Mutating an antibody Fv against an XRE family regulator

Our target is an XRE family transcriptional regulator from Gammaproteobacteria, possibly just one domain of it, with this sequence: MKTNDESPFPKRLKEARKAKGLSQKQLGILAGMDQFAASARMNQYEKGVHSPDFKTVKALADILEVPTAYLYCVEDELANKILNFMN

The site is a patch of helices and adjoining loops, and we approach it with this antibody Fv: VH: QVQLVQSGAEVKKPGASVKVSCKASGYTFDNYFINWMRQAPGQGLEWMGWIYSKNGVAKYADKFQGRVTFTLDTSISTAYMELSRLRSDDTAVYYCARGGRRGISYFAYWGQGTLVTVSS VL: DVVMTQSPLSLPVTLGQPASISCRSSQSLQHILAPNNLHWYLQKPGQSPQLLIYKVSNRASGVPDRFSGSGSGTDFTLKISRVEAEDVGVYYCMQALIMSHTFGQGTKLEIK

In silico complex, binder last:
């Protein structure tokens, strides 16, 4: 569940995952999560129920090929500029 | 520096299996994806799938799902592709290639290729 | 499934003349989270494919500046400003939009 005044991380994570064609389980396992926990942990991150630590965020960003700043950027236009800057 | 060295040519009969190795050197093996392609004589390149060297998670192209298996031996920085229930139209040169760092967008480094001939 | 269509499939060129190869995708490759996922490879006679251009327009290491790539969306072009003998081979475009790659059919460049 996302809130309007909360972190953009769940939204940004979900969008980036879908752009790579990865399931929540696939992304979690690629990022180093245990195969039996990956789906549940990723779902919690995308629902905003739980936040990953920075080590996990770096792993997710590397697999998704997005800057870590993108994942935390509230402003949609700035987030797009961050993506374009890296390209 | 970066090198992918594949096992030698193989001749197989229909119905058999083949296992091609791809030994990597010159980089940190577990930070990259290994992709597998093949090329039938006189034909174009065909993507078969990838395996992530860090943990062995794999994705297979739909055409090969159920017949191909990718595996790793990380102690010797080697990836394997095994194709089962071979048919004559599986005759091809098989390539491994390293994807981008932790991404799999493009293939900067390729193995030399392994000719697999399937004939009765 | 994203289908990649190259034209021409056979490209005879006189040494020193320009060459142009087109690649069209069945779906747009433009995505804000995964932009420019179109790459070019050259397979010289008897060799493995080698990366030529990545992300539409970036030359791989060691690739001469006579090679250039452009395009967006569904239409992409590889250009060679002056063809040299070493440019002979088969050129492939490849899409990588959804971690499920597809190559074009290939364009065979030959010196006539």
């Amino acid at each position: 569940m996302k809130t309007n005044d909360e972190s953009p991380f769940p939204k940004r994570l979900k969008e980036a995952r879908k752009a790579k064609g990865l399931s929540q389980k696939q992304l979690g396992i690629l990022a180093g999560m245990d195969q039996f926990a990956a789906s549940a942990r990723m779902n919690q991150y995308e629902k905003g129920v739980h936040s990953p630590d920075f080590k996990t965020v770096k792993a997710l960003a590397d697999i998704l090929e997005v800057p870590t700043a993108y994942l935390y950027c509230v402003e949609d236009e700035l987030a797009n500029k961050i993506l374009n800057f890296m390209n | 520096q970066v090198q992918l060295v594949q096992s030698g040519a193989e001749v197989k009969k229909p119905g058999a299996s083949v296992k091609v190795s791809c030994k990597a050197s010159g980089y940190t093996f577990d930070n990259y994806f290994i992709n597998w392609m093949r090329q039938a004589p006189g034909q174009g390149l065909e993507w078969m799938g990838w395996i992530y060297s860090k943990n062995g998670v794999a994705k297979y192209a739909d055409k090969f799902q159920g017949r191909v298996t990718f595996t790793l031996d990380t102690s010797i920085s080697t990836a394997y592709m095994e194709l089962s229930r071979l048919r004559s139209d599986d005759t091809a040169v098989y390539y491994c290639a390293r994807g981008g760092r932790r991404g799999i967008s493009y293939f900067a480094y390729w193995g030399q290729g392994t000719l697999v001939t399937v004939s009765s | 499934d994203v289908v990649m269509t190259q034209s021409p499939l056979s490209l005879p060129v006189t040494l020193g003349q320009p060459a142009s190869i087109s690649c069209r995708s069945s779906q747009s490759l433009q995505h804000i989270l995964a932009p420019n996922n179109l790459h070019w490879y050259l397979q010289k006679p008897g060799q493995s494919p080698q990366l030529l251009i990545y992300k539409v327009s970036n030359r791989a290491s060691g690739v001469p500046d006579r090679f250039s790539g452009s395009g967006s969306g569904t239409d992409f072009t590889l250009k060679i400003s002056r063809v040299e003998a070493e440019d002979v081979g088969v050129y492939y475009c490849m899409q990588a939009l959804i971690m499920s790659h597809t190559f074009g059919q290939g364009t065979k460049l030959e010196i006539k």

All structures and effects on binding here are a prediction model's guesses, presumably reasonable, but never measured. Numbering is sequential along each chain. Antibody residues are marked heavy or light, and unmarked residues belong to the target.

At the start, heavy F33, heavy W50, heavy Y52 and heavy V57 gather around the hydrophobic L30, while heavy N55 hydrogen-bonds to the backbone of I29. Heavy CDR3 meets the acidic D62 and E65. Light L33 lies against E15, A16, A19, Y70 and L83, and light CDR3 covers K20 to L22. We compare each design with the best so far, which we call the working design.

We begin with heavy F33H + light I32V, which comes out far behind in the prediction. Heavy F33 originally rests on L30, and light I32 on N80. The mutant cannot be placed reliably on the target. A polar histidine may suit the leucine poorly, but we cannot separate that from the shorter light-chain residue.

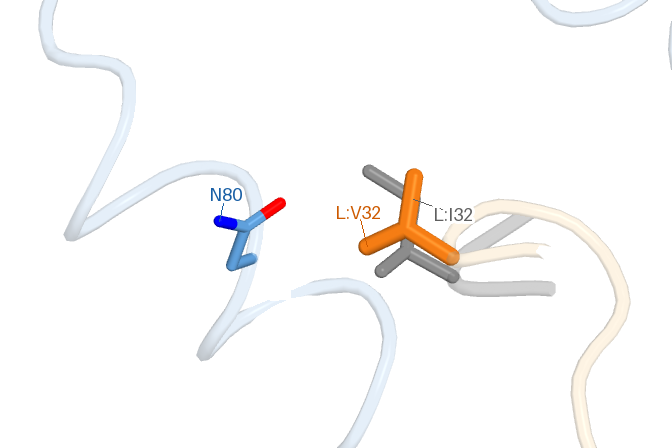
Light I32V is shown near N80, with the old side chain gray, the new one orange and the target blue. The close-ups each come from a single predicted structure, whose polar contacts are dashed; the text goes by what most predictions agree on, which may be fewer bonds.

Next is light I98W, and predicted affinity is about unchanged. Isoleucine touches G21; tryptophan also reaches K20, and heavy F33 picks up I63. The extra contact brings no clear benefit, so we keep the starting design.

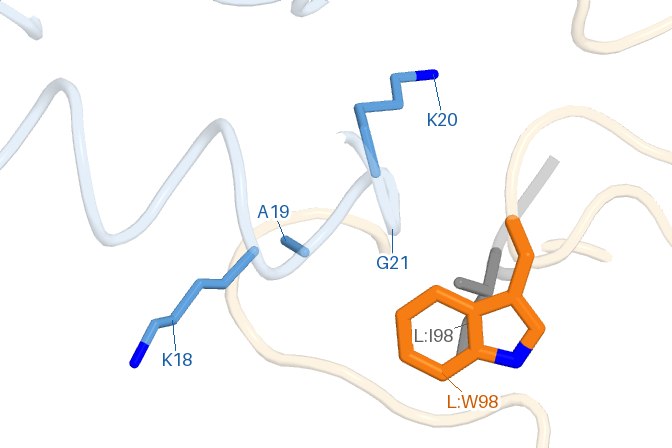
Light I98W is shown with K18, A19, K20 and G21.

Heavy R102K comes out level in the prediction. Lysine, also long and positively charged, preserves arginine's packing and salt bridge with D62, which probably explains the tie. We do not adopt it.

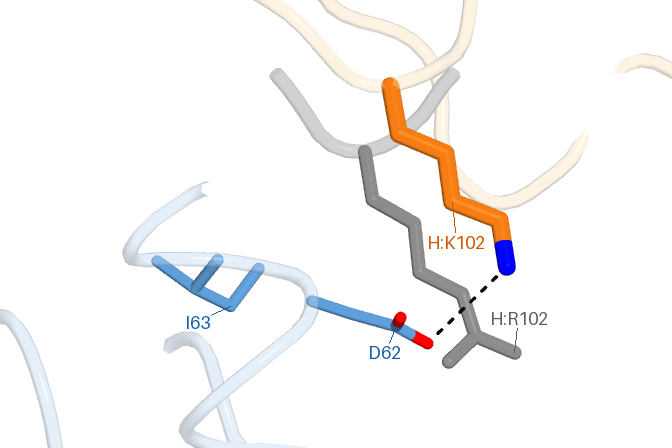
Heavy R102K appears beside D62 and I63.

Heavy W50I + heavy S105H + light L33W is expected to reduce affinity. The original residues respectively cover L30, hydrogen-bond to E65 and fill the patch around A16. With no dependable pose for the mutant, we can only suspect lost aromatic surface or excess bulk.

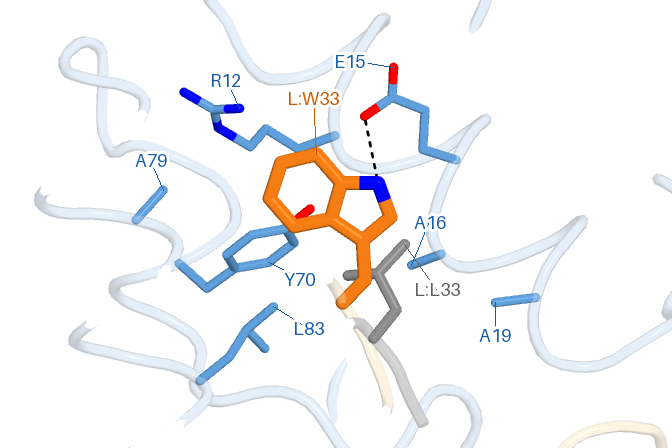
Light L33W is drawn among R12, E15, A16, A19, Y70, A79 and L83.

For heavy S105H alone, the predicted effect is neutral. Histidine keeps serine's hydrogen bond to E65, packs against that residue and adds a bond to K20. We leave it aside, but it points suspicion at the other two mutations in the previous design.

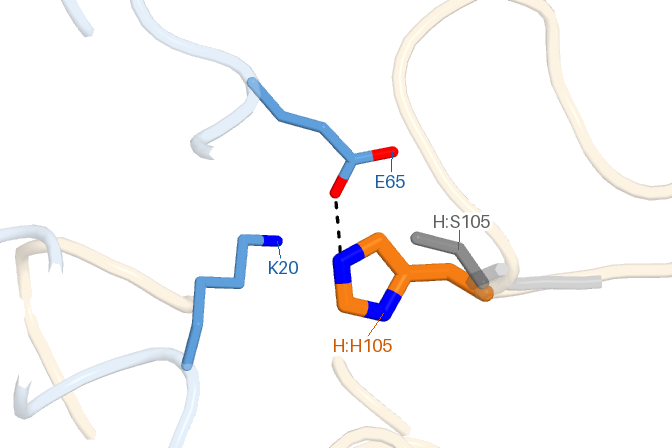
Heavy S105H is shown with K20 and E65.

Heavy Y52F + light L33P + light K55I also ties in the prediction and is not kept. Without the hydroxyl, heavy F52 holds L30 but loses I63. Proline gives up A19, and light I55 settles against N87, which lysine only grazed. Elsewhere, light I98 gains K20 and heavy V57 loses I29, so gains and losses may cancel.

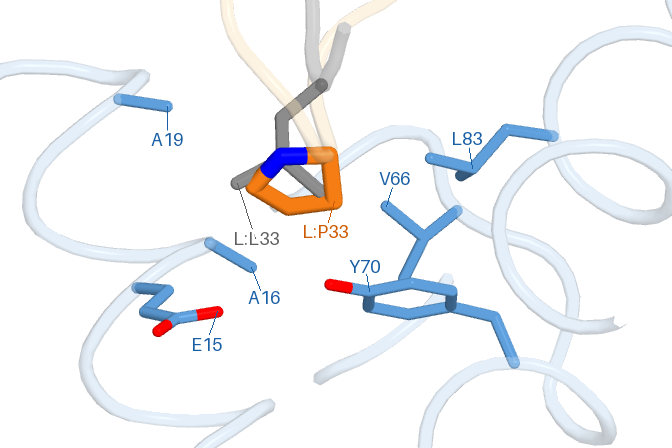
Light L33P appears with E15, A16, A19, V66, Y70 and L83.

Now take heavy W50M, which is expected to reduce affinity sharply. Tryptophan lies against L30, whereas methionine leaves the complex without a trustworthy pose. Since methionine is hydrophobic too, the broad, rigid ring seems to matter, which also fits the design containing heavy W50I.

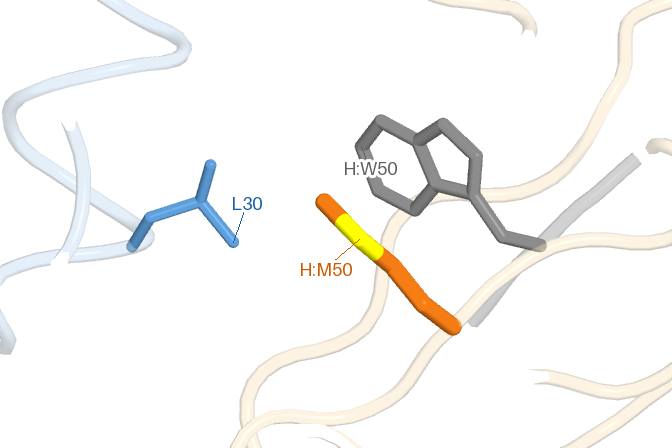
Heavy W50M is shown beside L30.

With heavy F33N + heavy N55Y, the predicted effect is negative. We replace both a ring on L30 and the small amide bonded to the backbone of I29. The new arrangement is uncertain, and either mutation could be responsible.

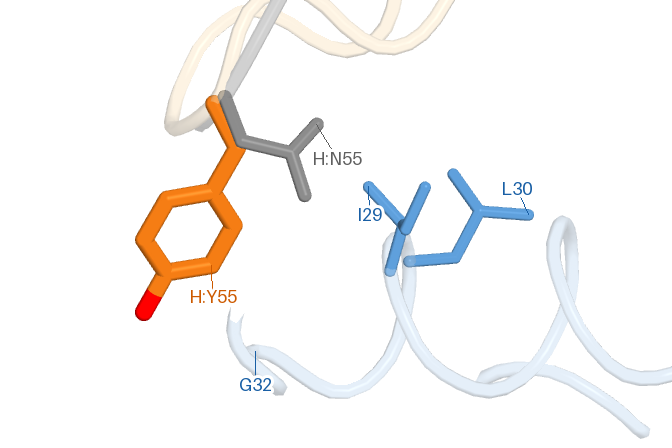
Heavy N55Y is overlaid on the earlier pose with I29, L30 and G32.

Heavy N55L comes out behind in the prediction, again without a reliable placement. Leucine is close to asparagine in size, but its side chain cannot hydrogen-bond, which suggests that the polar link to the I29 backbone matters.

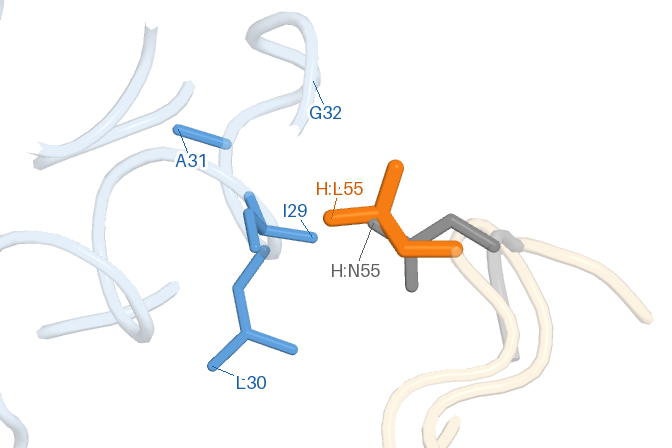
Heavy N55L is overlaid on the earlier pose with I29, L30, A31 and G32.

For heavy N55D + heavy R102S + heavy G103A, the predicted effect is strongly negative. Aspartate cannot donate asparagine's bond to the I29 backbone, serine cannot form the D62 salt bridge, and alanine may restrict the loop where glycine skims E65. Lacking a credible pose, we cannot choose among these explanations.

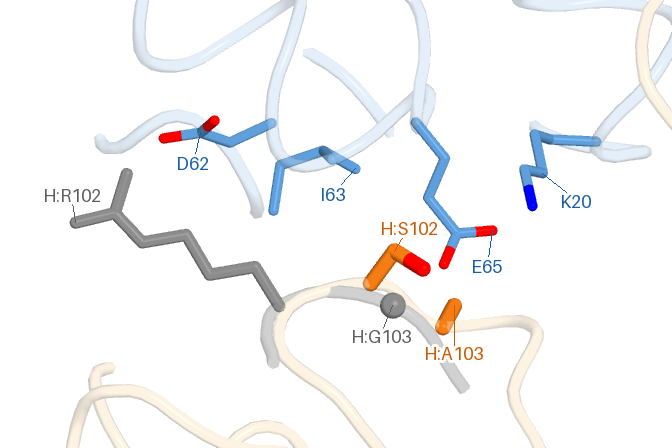
Heavy R102S + heavy G103A is overlaid on the earlier pose with K20, D62, I63 and E65.

Heavy Y52F + heavy V57L + heavy R102L leaves predicted affinity about where it was. Heavy F52 keeps L30 but loses I63, heavy L57 still covers I29 and L30, and heavy L102 trades the D62 salt bridge for packing against I63. Light M99 loses K20. The salt bridge looks dispensable, although we retain the working design.

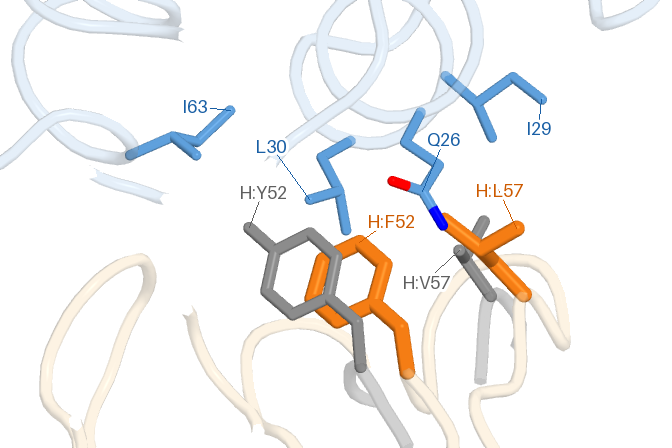
Heavy V57L + heavy Y52F is shown with Q26, I29, L30 and I63.

Heavy N55Y + heavy V57W + light L33E falls behind in the prediction. Large rings replace small residues at I29 and L30, and a charge replaces leucine on a largely hydrophobic patch. Any of these could hurt, and the modelled placement is too uncertain to tell.

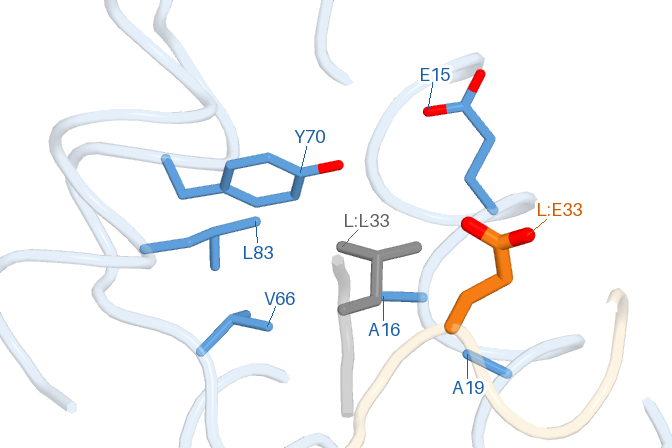
Light L33E is overlaid on the earlier pose with E15, A16, A19, V66, Y70 and L83.

Light P35T makes no clear difference to predicted affinity. Proline only brushes N87, and threonine finds no lasting partner. The pose shifts and heavy Y52 loses I63. Our working design is still the starting one.

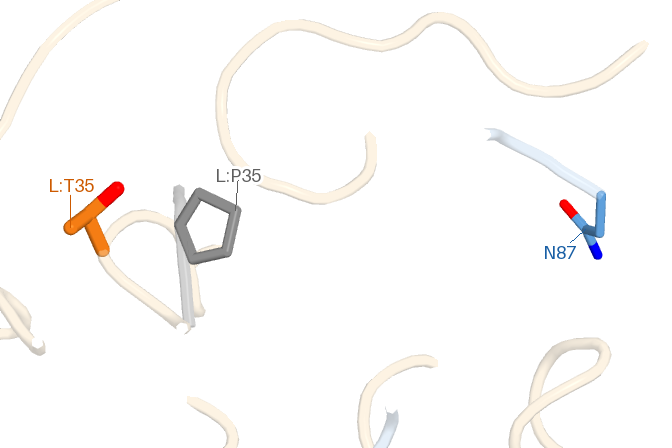
Light P35T appears near N87.

Heavy R102V + heavy I104S + light P35K is expected to enhance affinity. Valine stays against D62 without the salt bridge, and serine hydrogen-bonds to E65, which isoleucine scarcely reached. Light K35 makes no persistent contact. Around them, the heavy G103 backbone bonds to K20 and light K55 forms a salt bridge with E65, while light L33 loses Y70. Better polar pairing around E65 is a plausible reason, though no single mutation can take the credit. All three enter the working design.

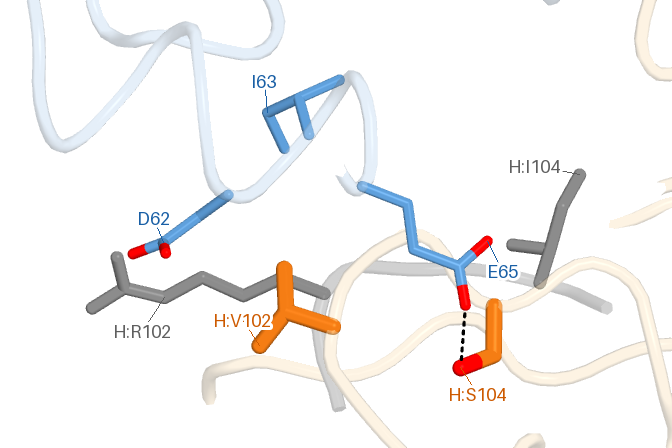
Heavy R102V + heavy I104S is drawn with D62, I63 and E65.

On that background, light H101Y comes out ahead in the prediction, and we keep it. Neither residue holds a contact with the target, so direct contacts do not explain this. Light H31 now rests on A19 and light I98 on K20, perhaps because tyrosine adjusts the surrounding loops.

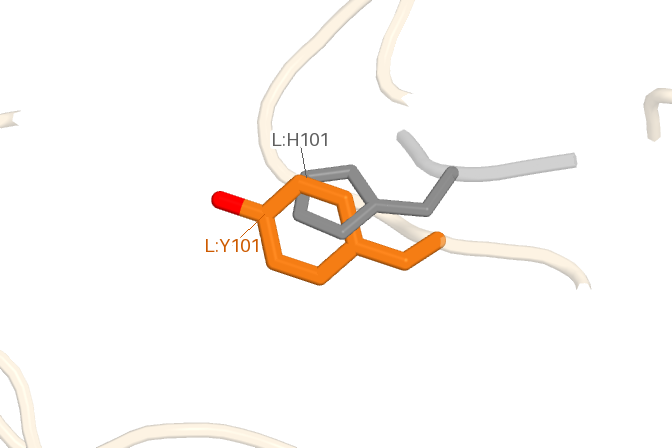
Light H101Y is shown, with no target residue close enough to draw.

Light L33I + light A34Y + light V56I is expected to reduce affinity. Light I33 lacks the Y70 contact that leucine shows again in the working design. Unlike alanine, light Y34 reaches A19, K20, L64 and V66, and bonds to the L64 backbone. Light position 56 stays off the target, light K35 bonds to N80, and heavy Y52 loses I63. The new contacts apparently do not repay the disturbance, and we discard the design.

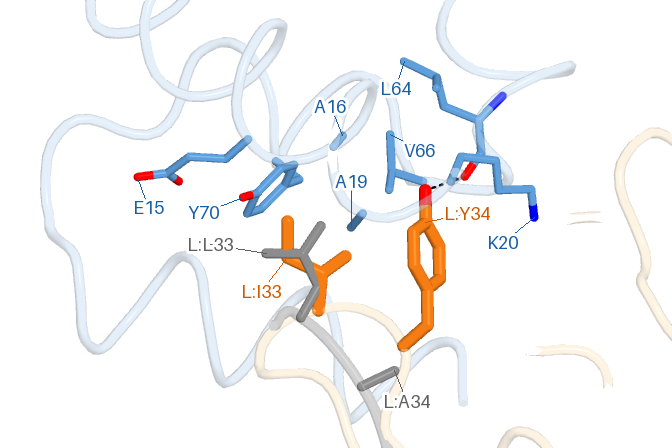
Light L33I + light A34Y appears with E15, A16, A19, K20, L64, V66 and Y70.

The predicted effect of heavy D30T + heavy N55T is positive, and both are carried forward. Heavy position 30 has no stable contact before or after. Heavy N55 by now bonds to the backbones of I29 and L30; threonine's hydroxyl keeps the L30 bond, and light K55 gains one to N87. A small donor seems to suit heavy position 55, but the gain could come from either mutation.

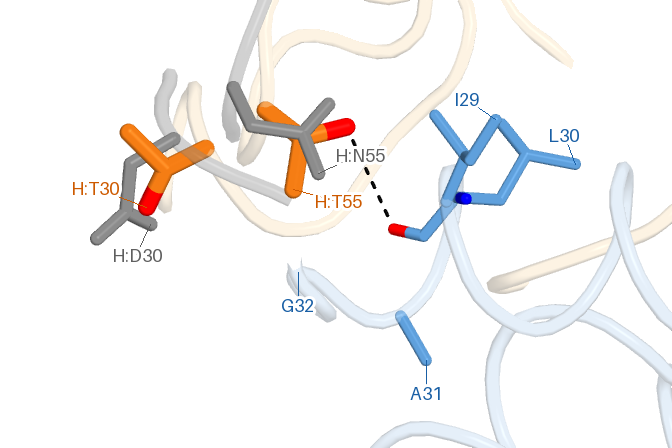
Heavy N55T + heavy D30T is shown with I29, L30, A31 and G32.

Light A34Y by itself comes out far behind in the prediction and is dropped. Here tyrosine, like alanine, finds no consistent partner, and heavy T55 loses its bond to the L30 backbone. The bulky ring may disturb the fit indirectly.

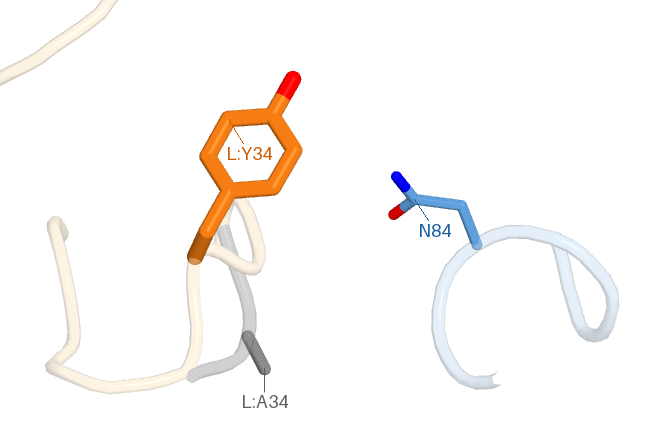
Light A34Y is drawn near N84.

The best design overall therefore carries heavy D30T + heavy N55T + heavy R102V + heavy I104S + light P35K + light H101Y. It comes out far ahead of the start in the prediction, with a confidently modelled interface. Its sequence is: VH: QVQLVQSGAEVKKPGASVKVSCKASGYTFTNYFINWMRQAPGQGLEWMGWIYSKTGVAKYADKFQGRVTFTLDTSISTAYMELSRLRSDDTAVYYCARGGRVGSSYFAYWGQGTLVTVSS VL: DVVMTQSPLSLPVTLGQPASISCRSSQSLQHILAKNNLHWYLQKPGQSPQLLIYKVSNRASGVPDRFSGSGSGTDFTLKISRVEAEDVGVYYCMQALIMSYTFGQGTKLEIK

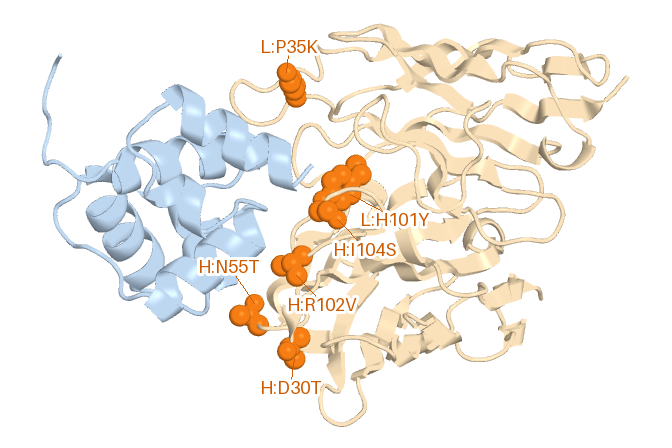
The final complex shows the target in pale blue and the antibody in pale orange, with side chains that differ from the start as orange spheres.

So what does this target want? Around L30, the predictions favor aromatic rings at heavy positions 33, 50 and 52, most clearly tryptophan at 50, with valine or leucine at heavy 57. Beside them, they favor a small hydrogen-bond donor at heavy 55 for the target's backbone. At E65 they favor polar and positive partners: heavy R101 and light K55 both form salt bridges with it in the final model, while D62 is adequately served by the uncharged heavy V102. Light L33 supplies a medium-sized hydrophobe for A16, A19, Y70 and L83. Light H31, light I98, light M99 and heavy G103 hold the stretch from A19 to L22 through packing and backbone hydrogen bonds, and tyrosine is favored at light 101, apparently as indirect support.

The predictions argue against removing the heavy W50 ring, losing the donor at heavy 55, or placing tyrosine at light 34. Polar replacements for heavy F33, and bulk or charge at light 33, also look unfavorable, though we see those only in combination with other mutations.